A tryptophan sits on one of the helices of this multidrug transporter from Mesorhizobium, in a site where methionines, leucines and valines are interspersed with arginines. The binder set against it is a 67-residue minibinder.

Target sequence: MRFAAVLNREGGTLRTTDLDALAERMRGMLEARGHRLEIDIVGGGEISAALAEVAGRRGVDVVLAGGGDGTISTAAAALVGSGKALAVLPAGTMNLFARGLGIPTALDAALASFAGADVATVDVATANGRIFVHQFSIGMHARMVRLRESMEFGSRLGKMRASVQAAWRTINSPRAMQVAMTIGEAEITARTTGIGITNNLFGEGHLPYADNPAGGVLGIYVMAARERSEFARLLFDVARGRWRDSAHVEVHQSNRVVLNIRSGISRLGAVMDGELVPLERRTTIESLPGALKVLVPSGAAWAKAA

Starting binder: DDDDSADVAERDDSYVLTLRRNGKTRTATVPKGASFQERAGKLAAAVKDDPDAAPMAIALLYELAQF

Co-folded model of the target and the binder:
């Protein structure tokens, strides 16, 4: 296969990696298996343009994107409808998409996995036509992200401190919204502090990613108003890895949901794949099953059931 | 409340979270490299005597998932 790689030099572990040495290792591993490789190393401000260029490049079978979840989300959006497959080289902190695909999160192990990898199809979702691969959220999550982004930090510890402060401030000043939801054919109105819409249901006992990235559904998580004793039970349930059975978060699934903000709409926006985006009063969210080709390691558990 | 604050201090093998709310101060010590469930357990233990703090511990757990 012919690979075109785009590496974000500012992305996580790549920031401290000898990228010329990495490029030589990548070429060696892929060419030993009869593949071809072209590599573009770019800054964070160039990522979108570089990914769009390789998505349109003739004769490319696989686009290899190296970076964190934001870089991977951008790559996925550029490749939907292109006929090209995405190979994820995880170089961020959480690497949620790579984890959901069964890709090793250690850099060299991830590279080695592509030499014998298979092409599979996975789902994406849209919010008013814009592609996301992980989550669209409103309310409390958007407030936390905006507060964190307003804080200055220059280190991993500083970023952690800002995140802890943002979470602490947000939960101490909750803001409710009145939202009408159309889920499939059902209509539900809720007063809620937060809604998350996920690309497939998230698994339990680990970081928030789907165990089946080809499940063909949206996860719909509504933060329900509960008594204080119920929040204590939820924390206990989370601590033992059993949060899905909790009565504290209403969970629905569907291939389509429409959100109508009746009151409480906020200038804070929404969060889509970790980035703040404008929030419209009406948002239509749809699953696009099988819309993205991906390179997955041989023997990935979720891919075998096909 | 004006006294509501949170901070993180780094130690050799752990992070120490200091959580202040309504004149009460709690600490949670989270080992570096701790699993999601281990972090949840440490946060739950830190607030077990204050059920009003449980929603905040949940928010912190998910925010810490980035690290």
């Amino acid at each position: 296969m012919r690979f075109a790689a785009v590496l974000n030099r500012e992305g996580g572990t790549l920031r401290t990696t000898d990228l010329d040495a990495l490029a030589e290792r990548m070429r060696g591993m892929l060419e030993a298996r009869g593949h071809r490789l072209e590599i573009d190393i770019v800054g964070g401000g160039e990522i979108s343009a570089a990914l769009a260029e390789v998505a349109g490049r003739r004769g490319v079978d696989v686009v290899l994107a190296g970076g964190g979840d934001g870089t991977i989300s951008t790559a996925a959006a550029a490749l939907v409808g292109s006929g090209k497959a995405l190979a994820v080289l995880p170089a961020g902190t959480m690497n949620l998409f790579a984890r959901g695909l069964g890709i090793p999160t250690a850099l060299d192990a991830a590279l080695a996995s592509f030499a014998g990898a298979d092409v599979a199809t996975v789902d994406v979702a849209t919010a008013n036509g814009r592609i996301f691969v992980h989550q669209f959220s409103i309310g409390m999550h958007a407030r936390m992200v905006r507060l964190r982004e307003s804080m200055e930090f220059g280190s991993r510890l500083g970023k952690m401190r800002a995140s802890v402060q943002a979470a602490w401030r947000t939960i101490n000043s909750p803001r409710a919204m009145q939202v009408a939801m159309t889920i499939g054919e059902a209509e539900i109105t809720a007063r809620t502090t937060g809604i998350g819409i996920t690309n497939n249901l998230f698994g339990e006992g680990h970081l928030p990613y789907a165990d089946n990235p080809a499940g063909g559904v949206l996860g719909i998580y509504v933060m329900a108003a509960r008594e204080r004793s119920e929040f204590a039970r939820l924390l206990f349930d989370v601590a033992r890895g059993r949060w899905r059975d909790s009565a504290h978060v209403e969970v629905h699934q569907s291939n389509r949901v429409v959100l109508n903000i009746r009151s409480g709409i906020s200038r804070l926006g929404a969060v889509m794949d970790g980035e703040l985006v404008p929030l419209e009063r009406r948002t239509t969210i749809e699953s696009l099953p099988g819309a993205l080709k991906v390179l997955v390691p041989s023997g990935a558990a979720w891919a075998k059931a096909a | 409340d004006d006294d509501d604050s949170a901070d993180v201090a780094e130690r050799d093998d752990s992070y120490v979270l200091t959580l202040r709310r309504n004149g009460k101060t709690r600490t949670a010590t989270v080992p570096k490299g701790a699993s999601f469930q281990e972090r949840a357990g440490k946060l739950a233990a830190a607030v077990k005597d204050d059920p009003d703090a449980a929603p905040m511990a949940i928010a912190l757990l998910y925010e810490l998932a980035q690290f």

All structures and binding outcomes here are computational estimates, and none has been measured. Residues numbered up to 67 below belong to the binder, and all higher numbers belong to the target.

## Variant 1: Val8Ala

Val8Ala scores below the starting design. Val8, on the first strand, nestles among the target's Leu157, Met160, Arg161 and Val164, with a backbone hydrogen bond to Arg161. With alanine, the binder cannot be placed reliably, perhaps because a methyl group covers too little of this patch.

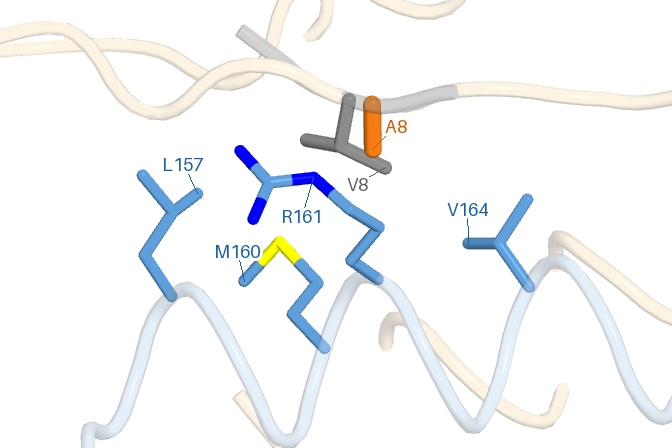
Val8Ala laid onto the earlier pose, with the old side chain gray, the new one orange, and target residues Leu157, Met160, Arg161 and Val164 blue. Here and below, any dashes link polar atoms that lie close in one sampled model; the text goes by what most predictions agree on, which may be fewer bonds.

## Variant 2: Met56Gln + Ala65Met + Phe67Glu

With Met56Gln + Ala65Met + Phe67Glu the modelled interface improves, making this the current lead. On the second helix, Met65 lies against Met94, Leu207 and Pro208, a nonpolar patch that alanine hardly reached. Gln56 keeps contact with Trp168 and trades Ile171 and Asn172 for Val164, while the terminal Glu67 gives up phenylalanine's packing around Arg156 and Met160. Met65 is a plausible source of the gain, but its effect is not isolated.

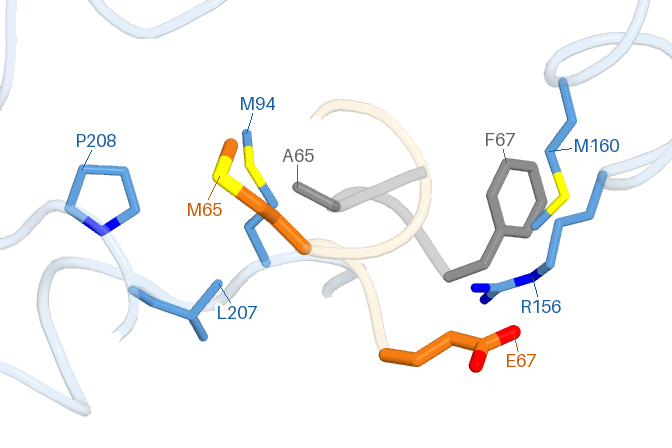
Phe67Glu and Ala65Met near Met94, Arg156, Met160, Leu207 and Pro208, with the old binder laid onto the new pose.

## Variant 3: Ala6Pro

Ala6Pro is expected to help and is carried forward. Alanine in this N-terminal loop only grazes the target, whereas proline rests on Val164 and Trp168 and makes a backbone hydrogen bond to Gln165. Its ring probably adds nonpolar contact while stiffening the loop. Nearby, Glu10 gains a salt bridge to Arg156.

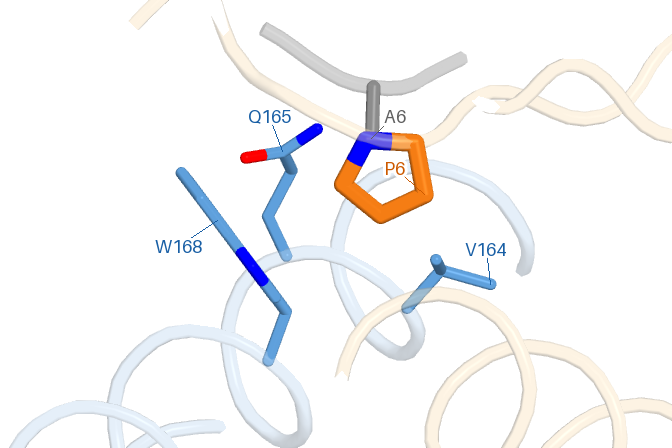
Ala6Pro beside Val164, Gln165 and Trp168.

## Variant 4: Arg21His

Arg21His scores level with the current lead and is not kept. It removes a positive charge on the second strand near the target's Arg228, but the binder's Tyr62 loses its contacts with His141. The effects may cancel.

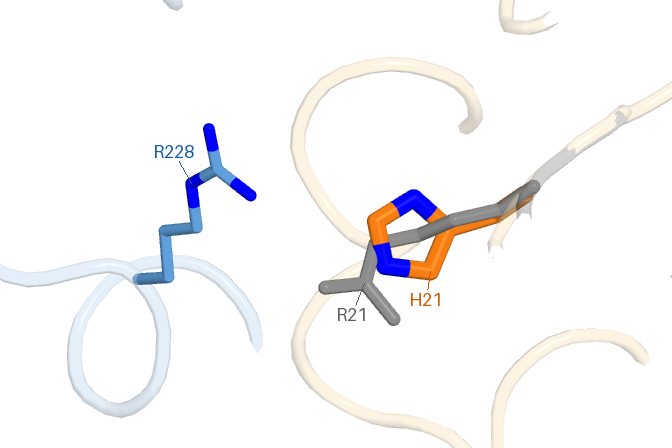
Arg21His beside Arg228.

## Variant 5: Pro55Val

The modelled interface deteriorates sharply with Pro55Val. Proline, early in the second helix, contacts Ile171 and Phe231; valine keeps these and adds Ala167. Elsewhere, Ile58 leaves Ile171 and the Glu10 salt bridge breaks. Proline may set the helix's geometry, though the contacts alone do not explain so large a drop.

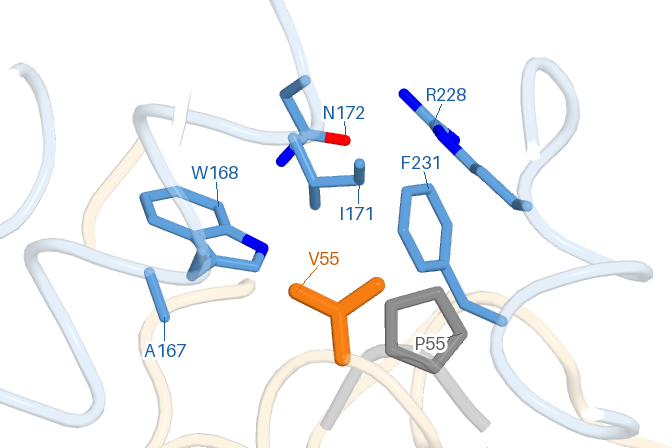
Pro55Val among Ala167, Trp168, Ile171 and Phe231.

## Variant 6: Glu10Trp

Glu10Trp is expected to hurt. The first strand loses its salt bridge to Arg156, and the indole only skims Leu157. The extra bulk apparently offers little in return for the charge pair.

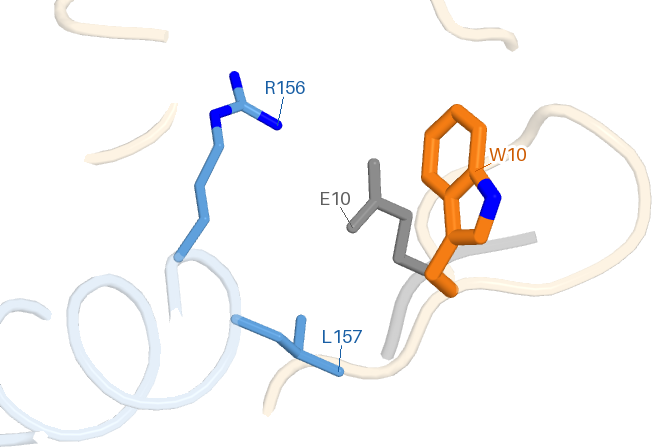
Glu10Trp near Arg156 and Leu157.

## Variant 7: Asp7Gln + Ala54Val + Ile58Val

Asp7Gln + Ala54Val + Ile58Val scores far below the current lead, with no dependable binding arrangement. In the lead, Asp7 pairs with Arg161, Ala54 fits against Phe231 and Ala232, and Ile58 reaches Ile171, Phe231 and Leu235. Lost charge, crowding at 54 or a gap at 58 could each contribute.

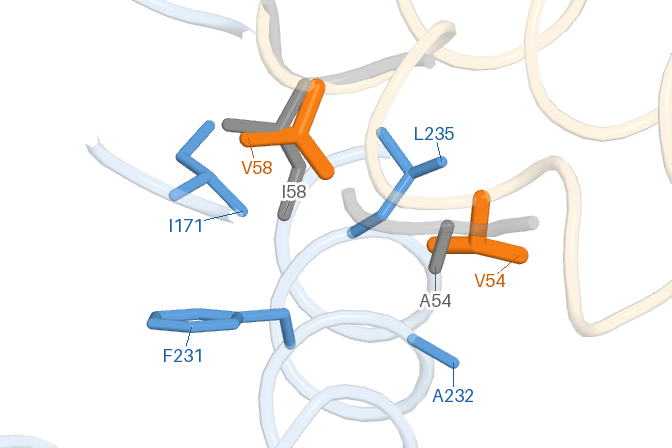
Ile58Val and Ala54Val with Ile171, Phe231, Ala232 and Leu235.

## Variant 8: Ala40Trp + Val47Asn + Glu67Ile

Ala40Trp + Val47Asn + Glu67Ile is expected to hurt badly, and the binder's placement becomes uncertain. On the lead's first helix, Ala40 sits against Val238 and Ala239, while Val47 brushes Leu235. Glu67 by now forms a salt bridge with Arg156. Tryptophan may not fit, asparagine may weaken the helix, and isoleucine cannot pair with arginine, but these effects cannot be separated.

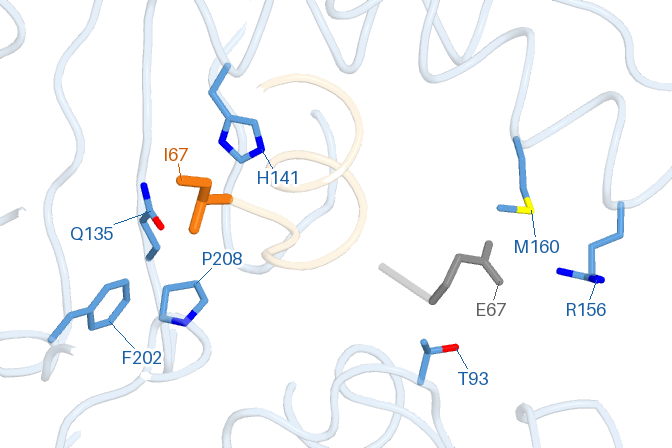
Glu67Ile laid onto the earlier pose, with target residues including Thr93, Arg156 and Met160.

## Variant 9: Leu61Met

Leu61Met makes the modelled interface much worse. Leucine, on the second helix, has only marginal contact with Leu235 and Val238, and methionine finds no consistent partner. Tyr62 also loses His141, and Gln66 loses Met94, suggesting that Leu61 helps position the end of the helix.

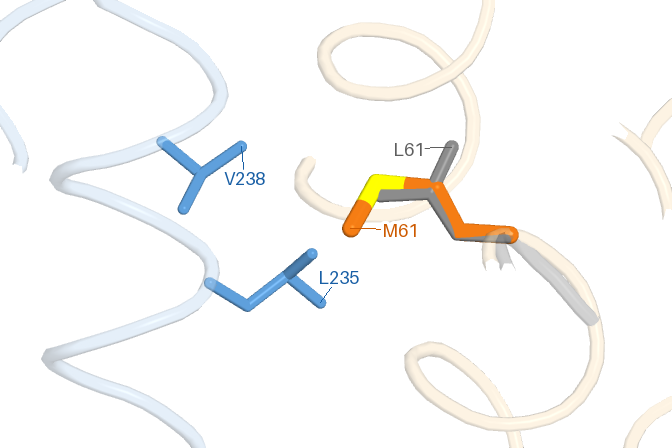
Leu61Met near Leu235 and Val238.

## Variant 10: Glu10Ala + Gln37Trp + Asp52Glu

Glu10Ala + Gln37Trp + Asp52Glu scores below the current lead. On the first helix, Trp37 exchanges glutamine's hydrogen bond to the Ala239 backbone for one to Gly205, adding contact with Val238 and Gly241. Glu52 gains a salt bridge to Arg228. However, Ala10 cannot pair with Arg156, and Phe36 leaves Leu207. The lost charge pair echoes Glu10Trp, making it a reasonable suspect.

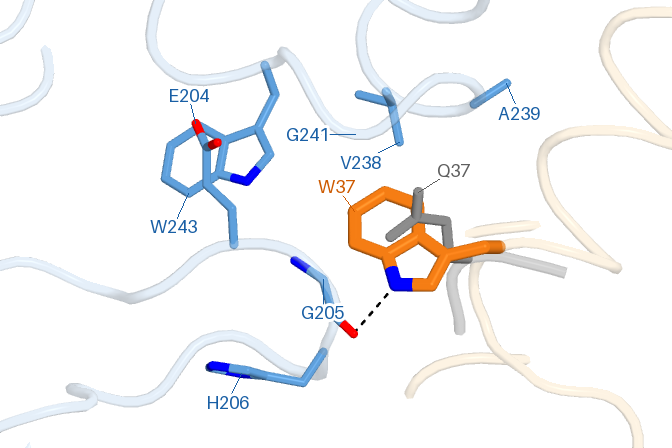
Gln37Trp among Gly205, Val238, Ala239 and Gly241.

## Variant 11: Val8Trp

Val8Trp scores far below the current lead. Valine there contacts Met160 and Arg161, while tryptophan leaves the binder without a credible docking position. Taken with Val8Ala, this suggests a spot suited to a medium-sized nonpolar side chain.

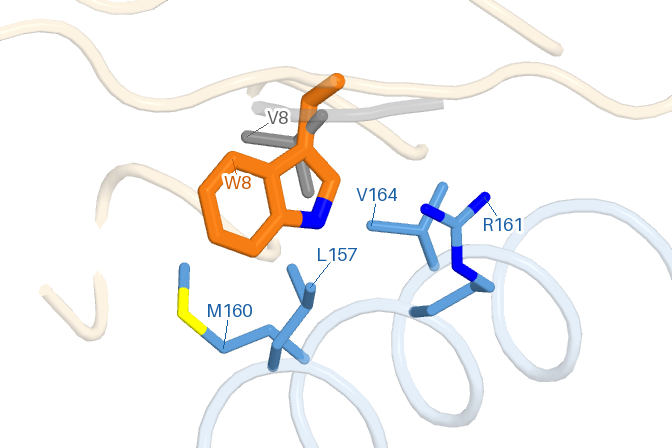
Val8Trp with Leu157, Met160, Arg161 and Val164.

## Variant 12: Leu60Pro

With Leu60Pro the modelled interface deteriorates severely. Both residues touch Val164, so the likelier cause is the backbone. Proline lacks the amide hydrogen needed in mid-helix, a smaller problem near a helix's start, where Pro55 sits.

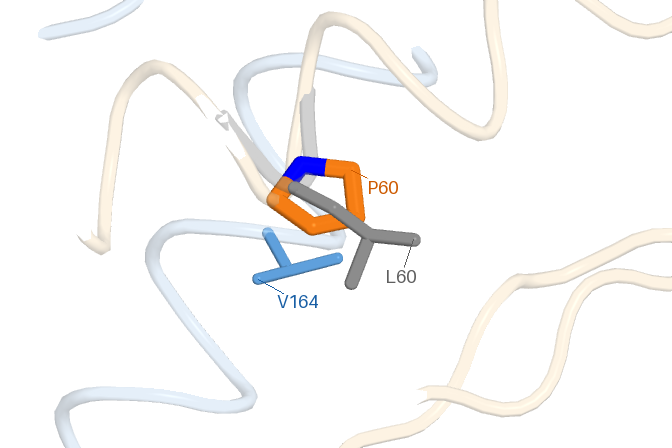
Leu60Pro beside Val164.

## Variant 13: Pro51Tyr

Pro51Tyr is expected to make little difference, and the current lead stands. At the start of the second helix, tyrosine contacts Ser229 and Ala232, where proline scarcely reached the latter. Added contact at this edge seems to count for little.

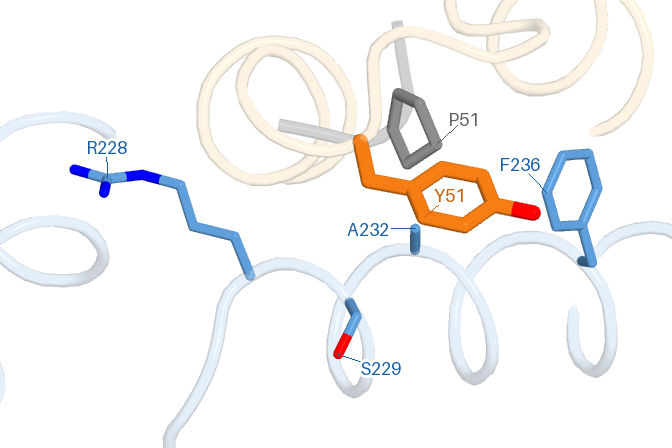
Pro51Tyr near Arg228, Ser229, Ala232 and Phe236.

## Variant 14: Glu63Gly

Glu63Gly improves the modelled interface greatly and becomes the current lead. Glutamate, on the second helix, presses against Met160 and Val164 and hydrogen-bonds to Ser163; glycine makes only glancing contact. Pro55 now reaches Trp168, Val8 regains Leu157, and Ser5 bonds to Gln165. Glycine usually destabilizes helices, but removing a bulky charge from a largely nonpolar surface may let the binder settle better.

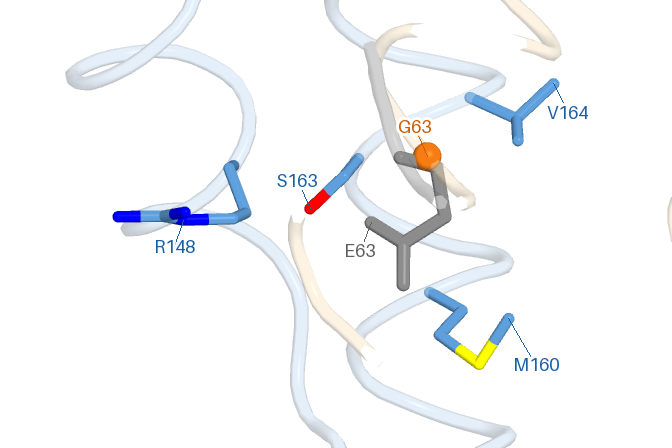
Glu63Gly with Arg148, Met160, Ser163 and Val164.

## Variant 15: Tyr62Trp

Tyr62Trp scores about the same as the new lead and is set aside. Either ring reaches from the second helix to Met144, Ser163 and Ala167, and tryptophan also touches His141. Tyrosine apparently covers enough of this surface already.

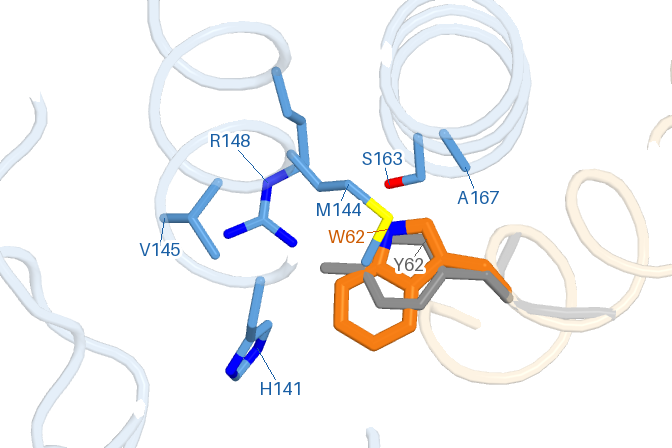
Tyr62Trp among His141, Met144, Ser163 and Ala167.

## Variant 16: Asp4Glu + Pro51Val + Asp52Glu

The modelled interface holds steady with Asp4Glu + Pro51Val + Asp52Glu, so the lead stays. Val51 contacts Ala232 and Glu52 adds a backbone hydrogen bond to Arg228, while loop position 4 loses its backbone bond to Trp168. Small gains and losses may balance.

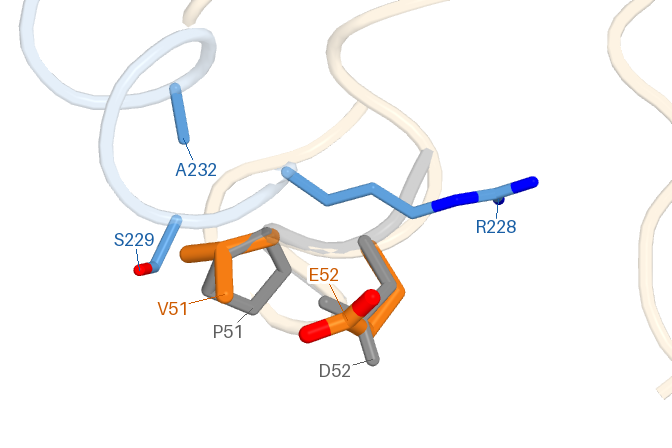
Asp52Glu and Pro51Val near Arg228, Ser229 and Ala232.

## Variant 17: Asp7Tyr

Asp7Tyr scores on a par with the current lead and is not adopted. Tyrosine replaces the salt bridge to Arg161 with a hydrogen bond and packing, while neighbouring Val8 trades its packing for a backbone bond to that arginine. A negative charge at position 7 therefore seems dispensable.

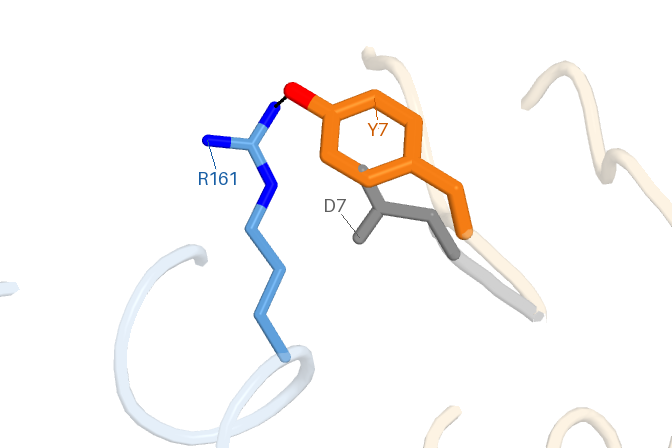
Asp7Tyr beside Arg161.

## The resulting design

The best design is variant 14, which carries Ala6Pro + Met56Gln + Glu63Gly + Ala65Met + Phe67Glu. It scores far above the start, and its interface is predicted with confidence.

Final binder: DDDDSPDVAERDDSYVLTLRRNGKTRTATVPKGASFQERAGKLAAAVKDDPDAAPQAIALLYGLMQE

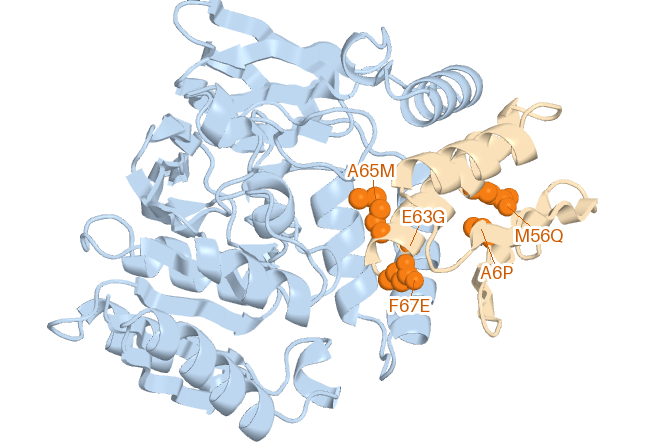
The final complex, with the target pale blue, the binder pale orange, and side chains that differ from the start as orange spheres.

The predictions favor a mostly nonpolar interface carried by the second helix. Ala54, Pro55 and Ile58 meet the region around Ile171 and Phe231, an aromatic ring at 62 covers Met144, and Met65 reaches Met94, Leu207 and Pro208. Glycine is strongly preferred to glutamate at 63, and leucines at 60 and 61 are worth keeping. Alongside, the models favor proline at 6 against Trp168 and valine at 8 against Met160, while Phe36, Gln37 and Ala40 cover the area around Val238 and Ala239. Glutamate at 10 beats the replacements tried, although its salt bridge is absent from the final model.

The predictions argue against shrinking or greatly enlarging Val8, swapping Pro55 for valine or Leu61 for methionine, and putting proline in mid-helix. Extra contacts at peripheral positions 51 and 52 bring no expected benefit.